The starting design was a nanobody against the protein component of bacterial ribonuclease P.

Target sequence: MVPVNRGAFCFPRAARLGKNRNYRYVYRKGKSFPSRSVVLIYLRAKELKIGFSVSGKVGNAVVRNRVRRWLREDVRLLRPNLKPGKYIFVARSSAAEIEHGALTREIRRTLERAELLKEDQ

Starting nanobody: QVQLVESGGGMVQPGGSLRLSCAASGFTFENYYMSWVRRAPGKGPEWVSSIFFDGSMTLYADSVKGRFTISRDNAKNTLYLQMNSLKPEDTALYYCAKTSTLEGGDYDDWGQGTQVTVSS

A model of the two together, with the target as the first chain:
Amino acid sequence: MVPVNRGAFCFPRAARLGKNRNYRYVYRKGKSFPSRSVVLIYLRAKELKIGFSVSGKVGNAVVRNRVRRWLREDVRLLRPNLKPGKYIFVARSSAAEIEHGALTREIRRTLERAELLKEDQ
Amino acid sequence: QVQLVESGGGMVQPGGSLRLSCAASGFTFENYYMSWVRRAPGKGPEWVSSIFFDGSMTLYADSVKGRFTISRDNAKNTLYLQMNSLKPEDTALYYCAKTSTLEGGDYDDWGQGTQVTVSS
Repeated sequence: MVPVNRGAFCFPRAARLGKNRNYRYVYRKGKSFPSRSVVLIYLRAKELKIGFSVSGKVGNAVVRNRVRRWLREDVRLLRPNLKPGKYIFVARSSAAEIEHGALTREIRRTLERAELLKEDQ
Repeated sequence: QVQLVESGGGMVQPGGSLRLSCAASGFTFENYYMSWVRRAPGKGPEWVSSIFFDGSMTLYADSVKGRFTISRDNAKNTLYLQMNSLKPEDTALYYCAKTSTLEGGDYDDWGQGTQVTVSS
């Protein structure tokens, strides 16, 4: 297994979507890429901004916090390979029932379908 | 084989109300945003309203805001448009559209439409 690269994968304050109105803007203008347990909403922009959304439909506070952590960890590792733009990763209710590894693969496949991963090298 | 079948159109007087329905099949309905789009005689398509895949967020064109209400029932694979305070300028063929964008202009599929006619 490749070790986690911690340097370039940190989420500095500037890389976060921030306030609720920024989420609403991306929801309104962005394009959705659905999968079984996550929906990616993407809006083209020069800056890279990333947000996460886990609704009450996913489960109680313990379940929601676990899913949110998994999303952040997976996306943090992928961040250097992401094309510029504004991203929201929305957990669906089925995310409560899956293993972290399955969520990780789902996120990567979704980004590939959306053509949002940079070329290797 | 996406199928979108609109219904509920008809003739009403100004100030009247209609409720449109759209039965969806051939895709996972809850994965997609849905929109209502209308086409008045001799004009191009005009976006009316959109709804988030889980129903949690709705958007409306300024011309219908406050008068129309979009909703969806994901268990029944059905989209709705409640139209109140109808005006003659609302006369159009109304289409249900499957989309991946919440604000209109990029539609994957749409139905045959249902005619709404508002006249005295």

Every structure and binding effect described here was predicted by computation, not measured. Residues are numbered sequentially along each chain, not by an antibody scheme.

All three binding loops met the target. In CDR1, Glu30 and Asn31 reached target Arg92, and Tyr33 lay against target Ser32. In CDR2, Phe52 and Phe53 covered target Tyr27, Val39 and Ile41, while Met57 and Leu59 leaned on the helix bearing target Arg28. CDR3 residues Ser100 to Glu103 ran along target Arg28, Lys29, Lys31 and Ser32.

## Trial 1: Phe52Trp

The first swap enlarged Phe52, which rested on target Tyr27 and Ile41. The variant ranked worse, so the starting design remained the current lead. No reliable pose emerged, perhaps because the larger ring did not fit.

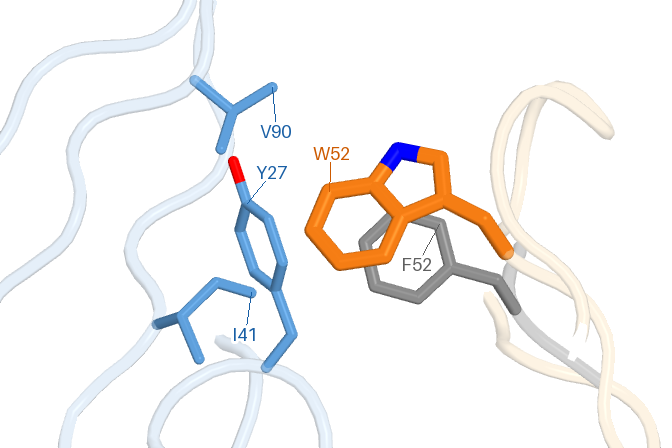
Phe52Trp, with the old side chain in gray, the new one in orange, and target Tyr27, Ile41 and Val90 in blue. These views use one predicted model apiece and draw its polar contacts as dashes; the text follows the consensus of the predictions, so the two can differ.

## Trial 2: Leu102Met/Asp106Asn

In CDR3, Leu102 lay against target Arg28, and Asp106 only grazed target Lys31. Swapping both improved predicted binding, and this variant became the current lead. Met102 stayed on Arg28, while Asn106 made no lasting contact. Flexible methionine may follow the arginine's long side chain better, but neither swap was tested alone.

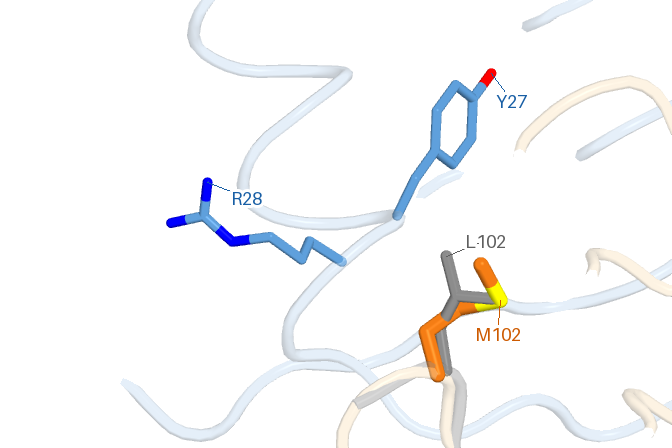
Leu102Met beside target Tyr27 and Arg28.

## Trial 3: Phe52His/Glu103Asp

These swaps made the ring over target Tyr27 and Ile41 more polar and shortened Glu103, which formed salt bridges with target Arg28 and Lys29. The pair ranked far worse than the current lead. The variant could not be placed with confidence. Lost hydrophobic packing, an acid with too little reach, or both could have been responsible.

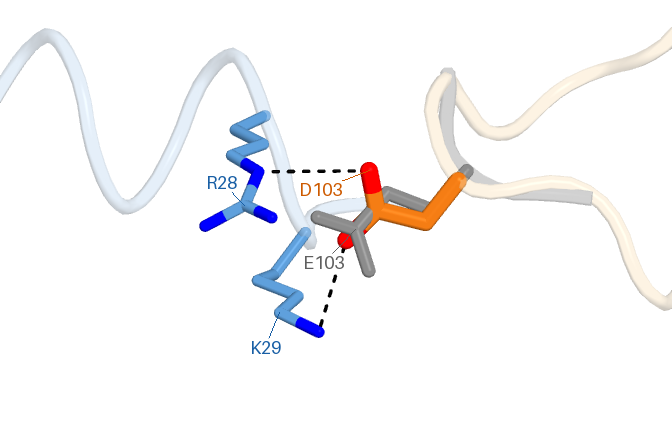
Glu103Asp with target Arg28 and Lys29.

## Trial 4: Tyr33Phe/Ser100Leu

Tyr33 touched target Ser32. Ser100 lay against target Lys31 and paired backbone to backbone with Ser32, to which it made a further hydrogen bond. Replacing both greatly reduced predicted binding. Phe33 still touched Ser32 and binder Phe53 gained target Val90, but Leu100 lost the further bond. That loss may have mattered, though the trial could not separate the swaps.

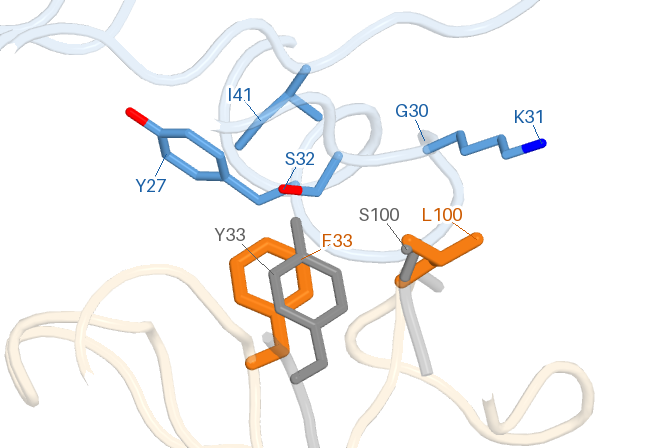
Tyr33Phe/Ser100Leu among target Tyr27, Lys31, Ser32 and Ile41.

## Trial 5: Phe53Asp

Phe53, whose ring covered target Val39, was exchanged for a small acid. This variant was expected to be a much weaker binder than the current lead. It gave no dependable pose. Although the site is rich in basic residues, this spot is hydrophobic, and a charge probably could not replace the ring's packing.

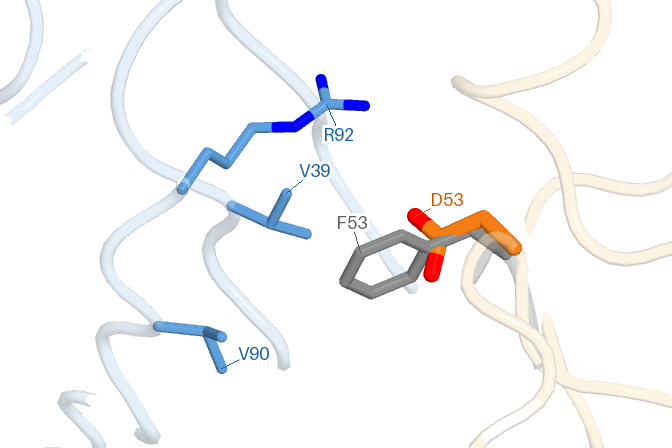
Phe53Asp laid onto the earlier design's pose, near target Val39, Val90 and Arg92.

## Trial 6: Ser100Tyr

Tyrosine replaced the small serine that adjoined target Lys31 and hydrogen-bonded to target Ser32. The design underperformed the current lead in silico. Tyr100 kept all of those contacts, so they did not explain the drop. A bulky side chain may be harder to accommodate where the backbones run close together.

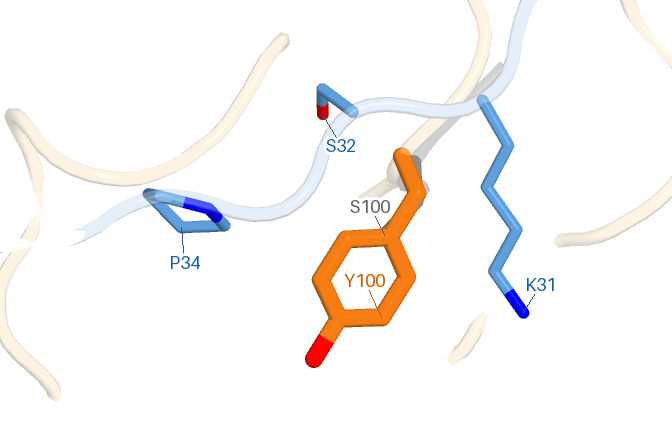
Ser100Tyr alongside target Lys31, Ser32 and Pro34.

## Trial 7: Phe53Glu/Met102Glu

Glutamates replaced Phe53, on target Val39, and Met102, on target Arg28. Predicted binding fell far below that of the current lead, and no convincing pose was found. As in trial 5, an acid at position 53 may have been enough to do this, leaving the effect of Glu102 unknown.

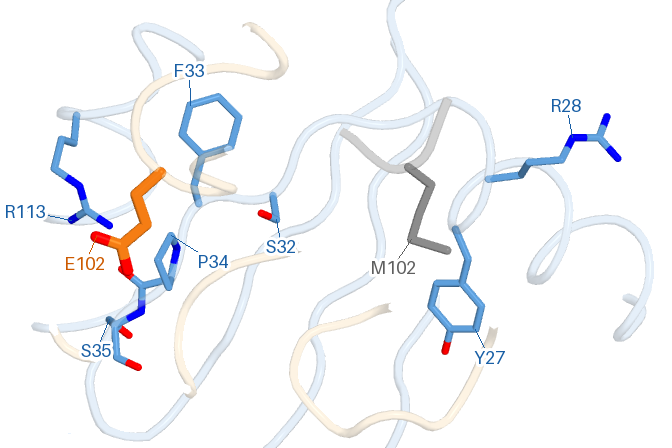
Met102Glu laid onto the earlier design's pose, with target residues including Tyr27, Arg28 and Ser32.

## Trial 8: Glu103Tyr

This swap put a neutral ring in place of the acid that paired with target Arg28 and Lys29. It ranked far worse than the current lead. Tyr103 touched Lys29 and made a backbone hydrogen bond with Arg28, but the salt bridges were gone, which suggested that the charge mattered.

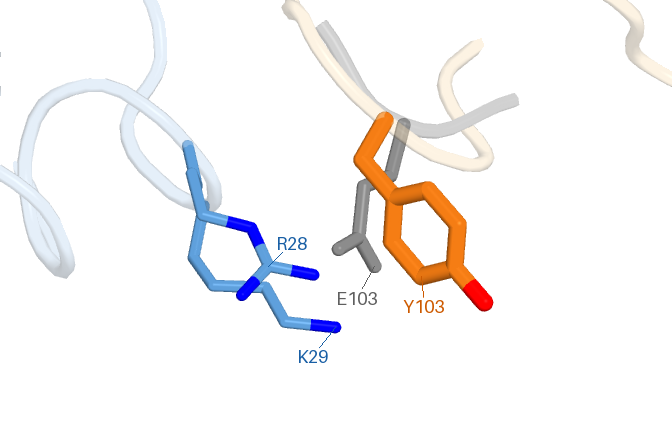
Glu103Tyr next to target Arg28 and Lys29.

## Trial 9: Asn31Leu

Asn31 in CDR1 rested on target Pro34 and hydrogen-bonded to target Arg92. With leucine there, predicted binding was essentially unchanged, and the swap was not kept. Leu31 lay against both residues, while binder Glu30 traded its backbone hydrogen bond to Arg92 for a salt bridge. The gains and losses may have cancelled.

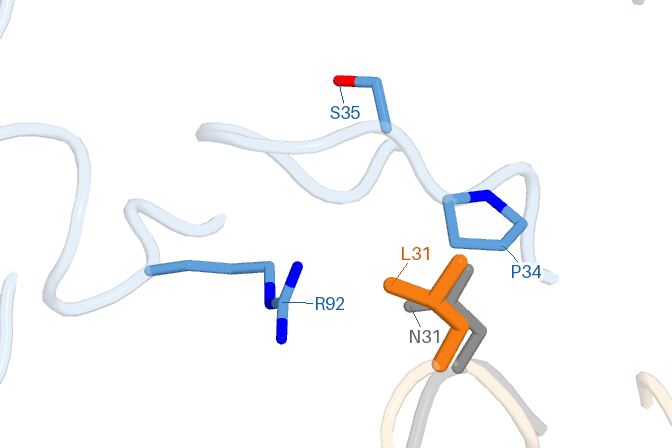
Asn31Leu with target Pro34, Ser35 and Arg92.

## Trial 10: Glu103Trp

Glu103, the charged partner of target Arg28 and Lys29, was next changed to tryptophan. The variant underperformed the current lead by a wide margin in silico, and its placement was uncertain. As with tyrosine, a large ring seemed a poor substitute for an acid that reached both positive charges.

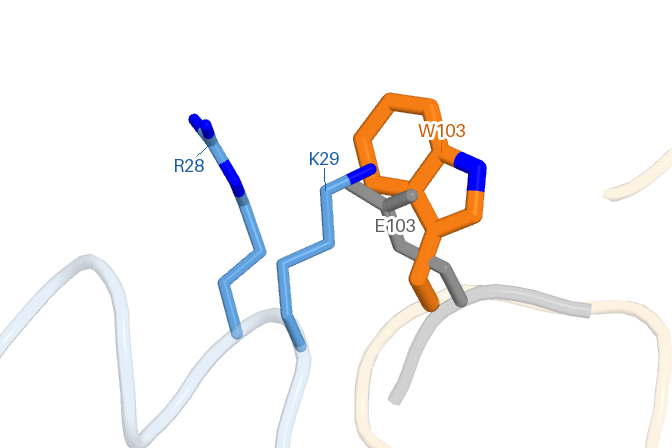
Glu103Trp near target Arg28 and Lys29.

## Trial 11: Glu30Met

Methionine replaced Glu30, which held target Arg92 through a backbone hydrogen bond. The design ranked better and became the current lead, carrying Leu102Met/Asp106Asn with it. Met30 made the same bond and nothing new, so the contacts left the gain unexplained. An acid was apparently unnecessary here, despite the nearby arginine.

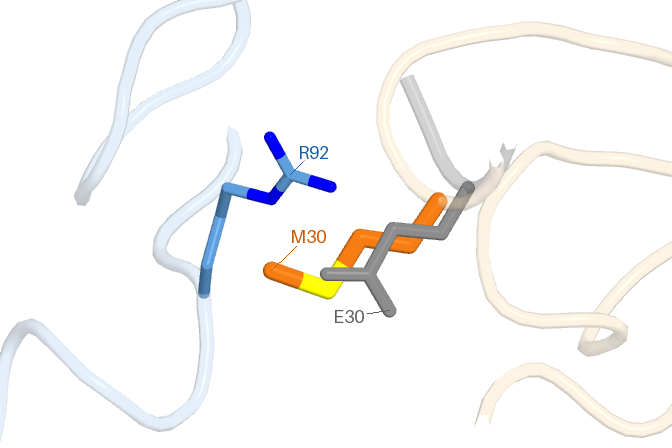
Glu30Met beside target Arg92.

## Trial 12: Asp54Thr/Ser100Arg

In the current lead, Asp54 of CDR2 had a backbone hydrogen bond to target Lys57, and Ser100 lay along target Lys31 and Ser32. Swapping both sharply reduced predicted binding. Thr54 had no persistent contact, and Arg100 kept the backbone pairing with Ser32 but lost the further hydrogen bond. It also brought a positive charge close to Lys31, so repulsion and lost bonds may both have contributed.

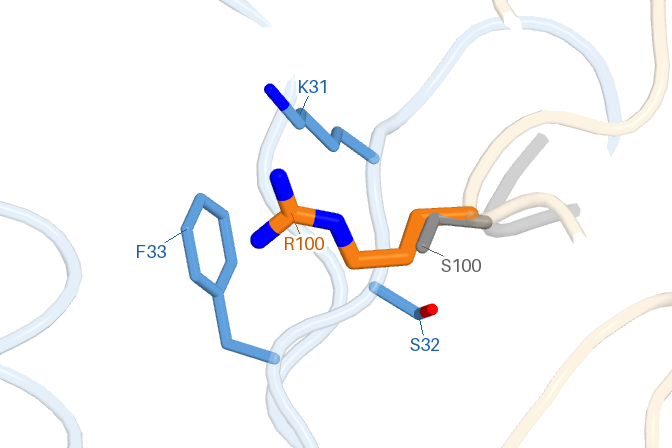
Ser100Arg with target Lys31, Ser32 and Phe33.

## Trial 13: Phe52Ile

A branched aliphatic side chain replaced the ring first seen on target Tyr27 and Ile41. The result was expected to be a weaker binder than the current lead. Ile52 touched only Tyr27, and binder Ser100 lost a hydrogen bond to target Ser32. Taken with the tryptophan and histidine variants, this suggested a need for phenylalanine's shape as well as its hydrophobicity.

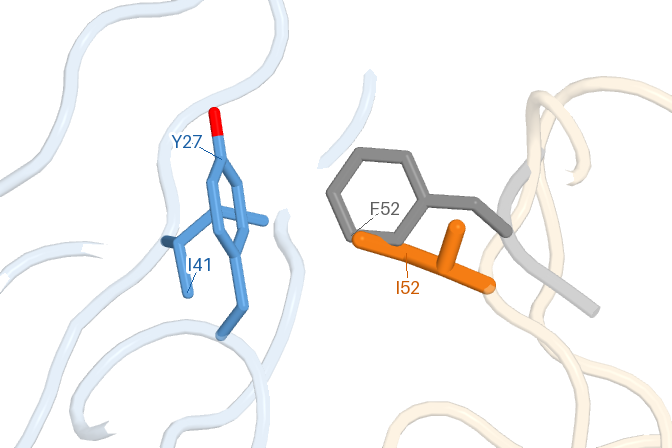
Phe52Ile with target Tyr27 and Ile41.

## Trial 14: Ser100Leu

Leucine was now tried alone at the serine adjoining target Lys31 and Ser32. It ranked worse than the current lead. Leu100 preserved the serine's contacts and binder Met57 gained target Arg24, but binder Tyr33 came away from Ser32. Extra bulk may have shifted the neighbouring loops, consistent with the poorer ranking of every variant enlarged at this position.

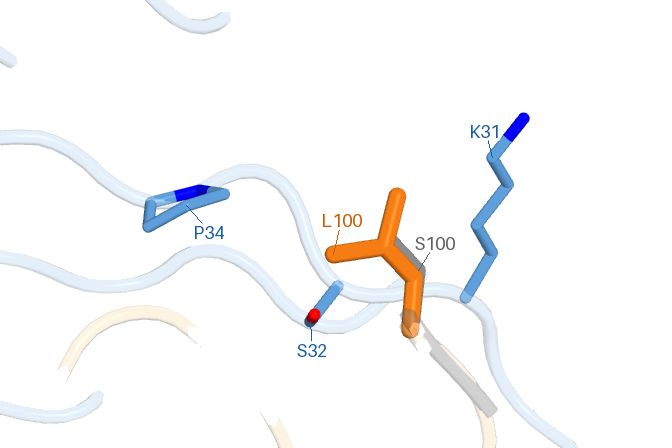
Ser100Leu alongside target Lys31, Ser32 and Pro34.

## Trial 15: Tyr33Phe

This swap removed only the hydroxyl from binder Tyr33, which touched target Ser32. The variant outperformed the current lead in silico and replaced it. Phe33 kept Ser32 and also reached target Ile41, whose hydrophobic side chain probably suited the less polar ring. The same swap had been part of a large loss in trial 4, a reminder that a pair can conceal a useful change.

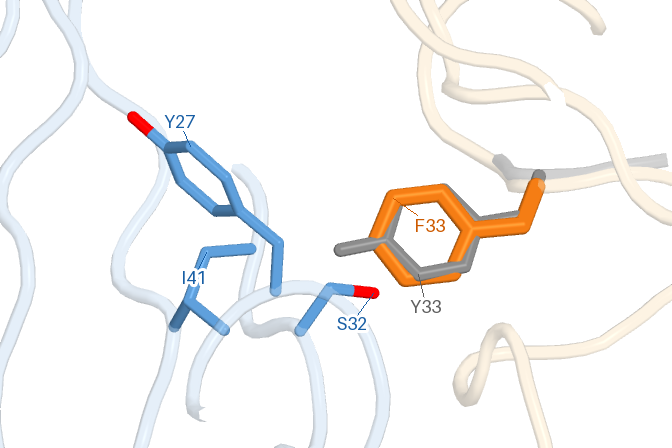
Tyr33Phe among target Tyr27, Ser32 and Ile41.

## The final design and what the target wants

The best design carried Glu30Met/Tyr33Phe/Leu102Met/Asp106Asn. It ranked far better than the start, and its interface was predicted with confidence.

Final nanobody: QVQLVESGGGMVQPGGSLRLSCAASGFTFMNYFMSWVRRAPGKGPEWVSSIFFDGSMTLYADSVKGRFTISRDNAKNTLYLQMNSLKPEDTALYYCAKTSTMEGGNYDDWGQGTQVTVSS

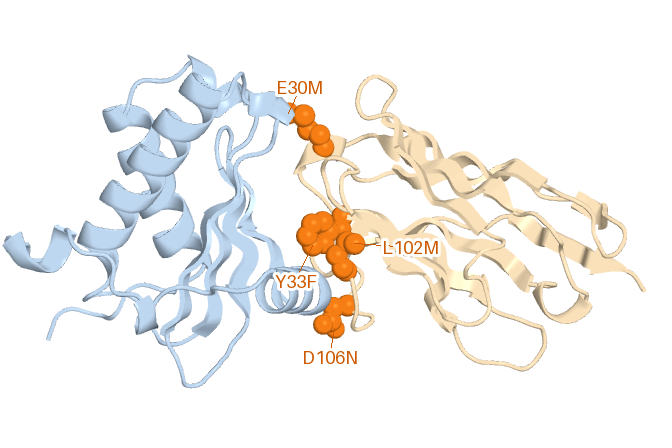
The whole final complex, with the target in pale blue, the binder in pale orange, and side chains that differ from the start as orange spheres.

The predictions favored phenylalanines at binder positions 33, 52 and 53, which together covered target Tyr27, Val39, Ile41 and Val90. Variants with a larger, more polar or aliphatic residue at 52 ranked worse, and those with an acid at 53 ranked far worse.

In CDR3, they favored a small serine at 100, pairing its backbone with target Ser32, and glutamate at 103, bridging to target Arg28 and Lys29. Bulky or positive residues at 100 and aromatic ones at 103 were disfavored. Methionine at 102 lay on Arg28, though its benefit was seen only together with Asn106.

Near target Arg92, the predictions were more permissive: binder position 31 accepted asparagine or leucine, and position 30 did better with methionine than glutamate. Overall, they argued against adding acids simply because the site is basic, favoring negative charge at 103 and nonpolar rings over the hydrophobic patch.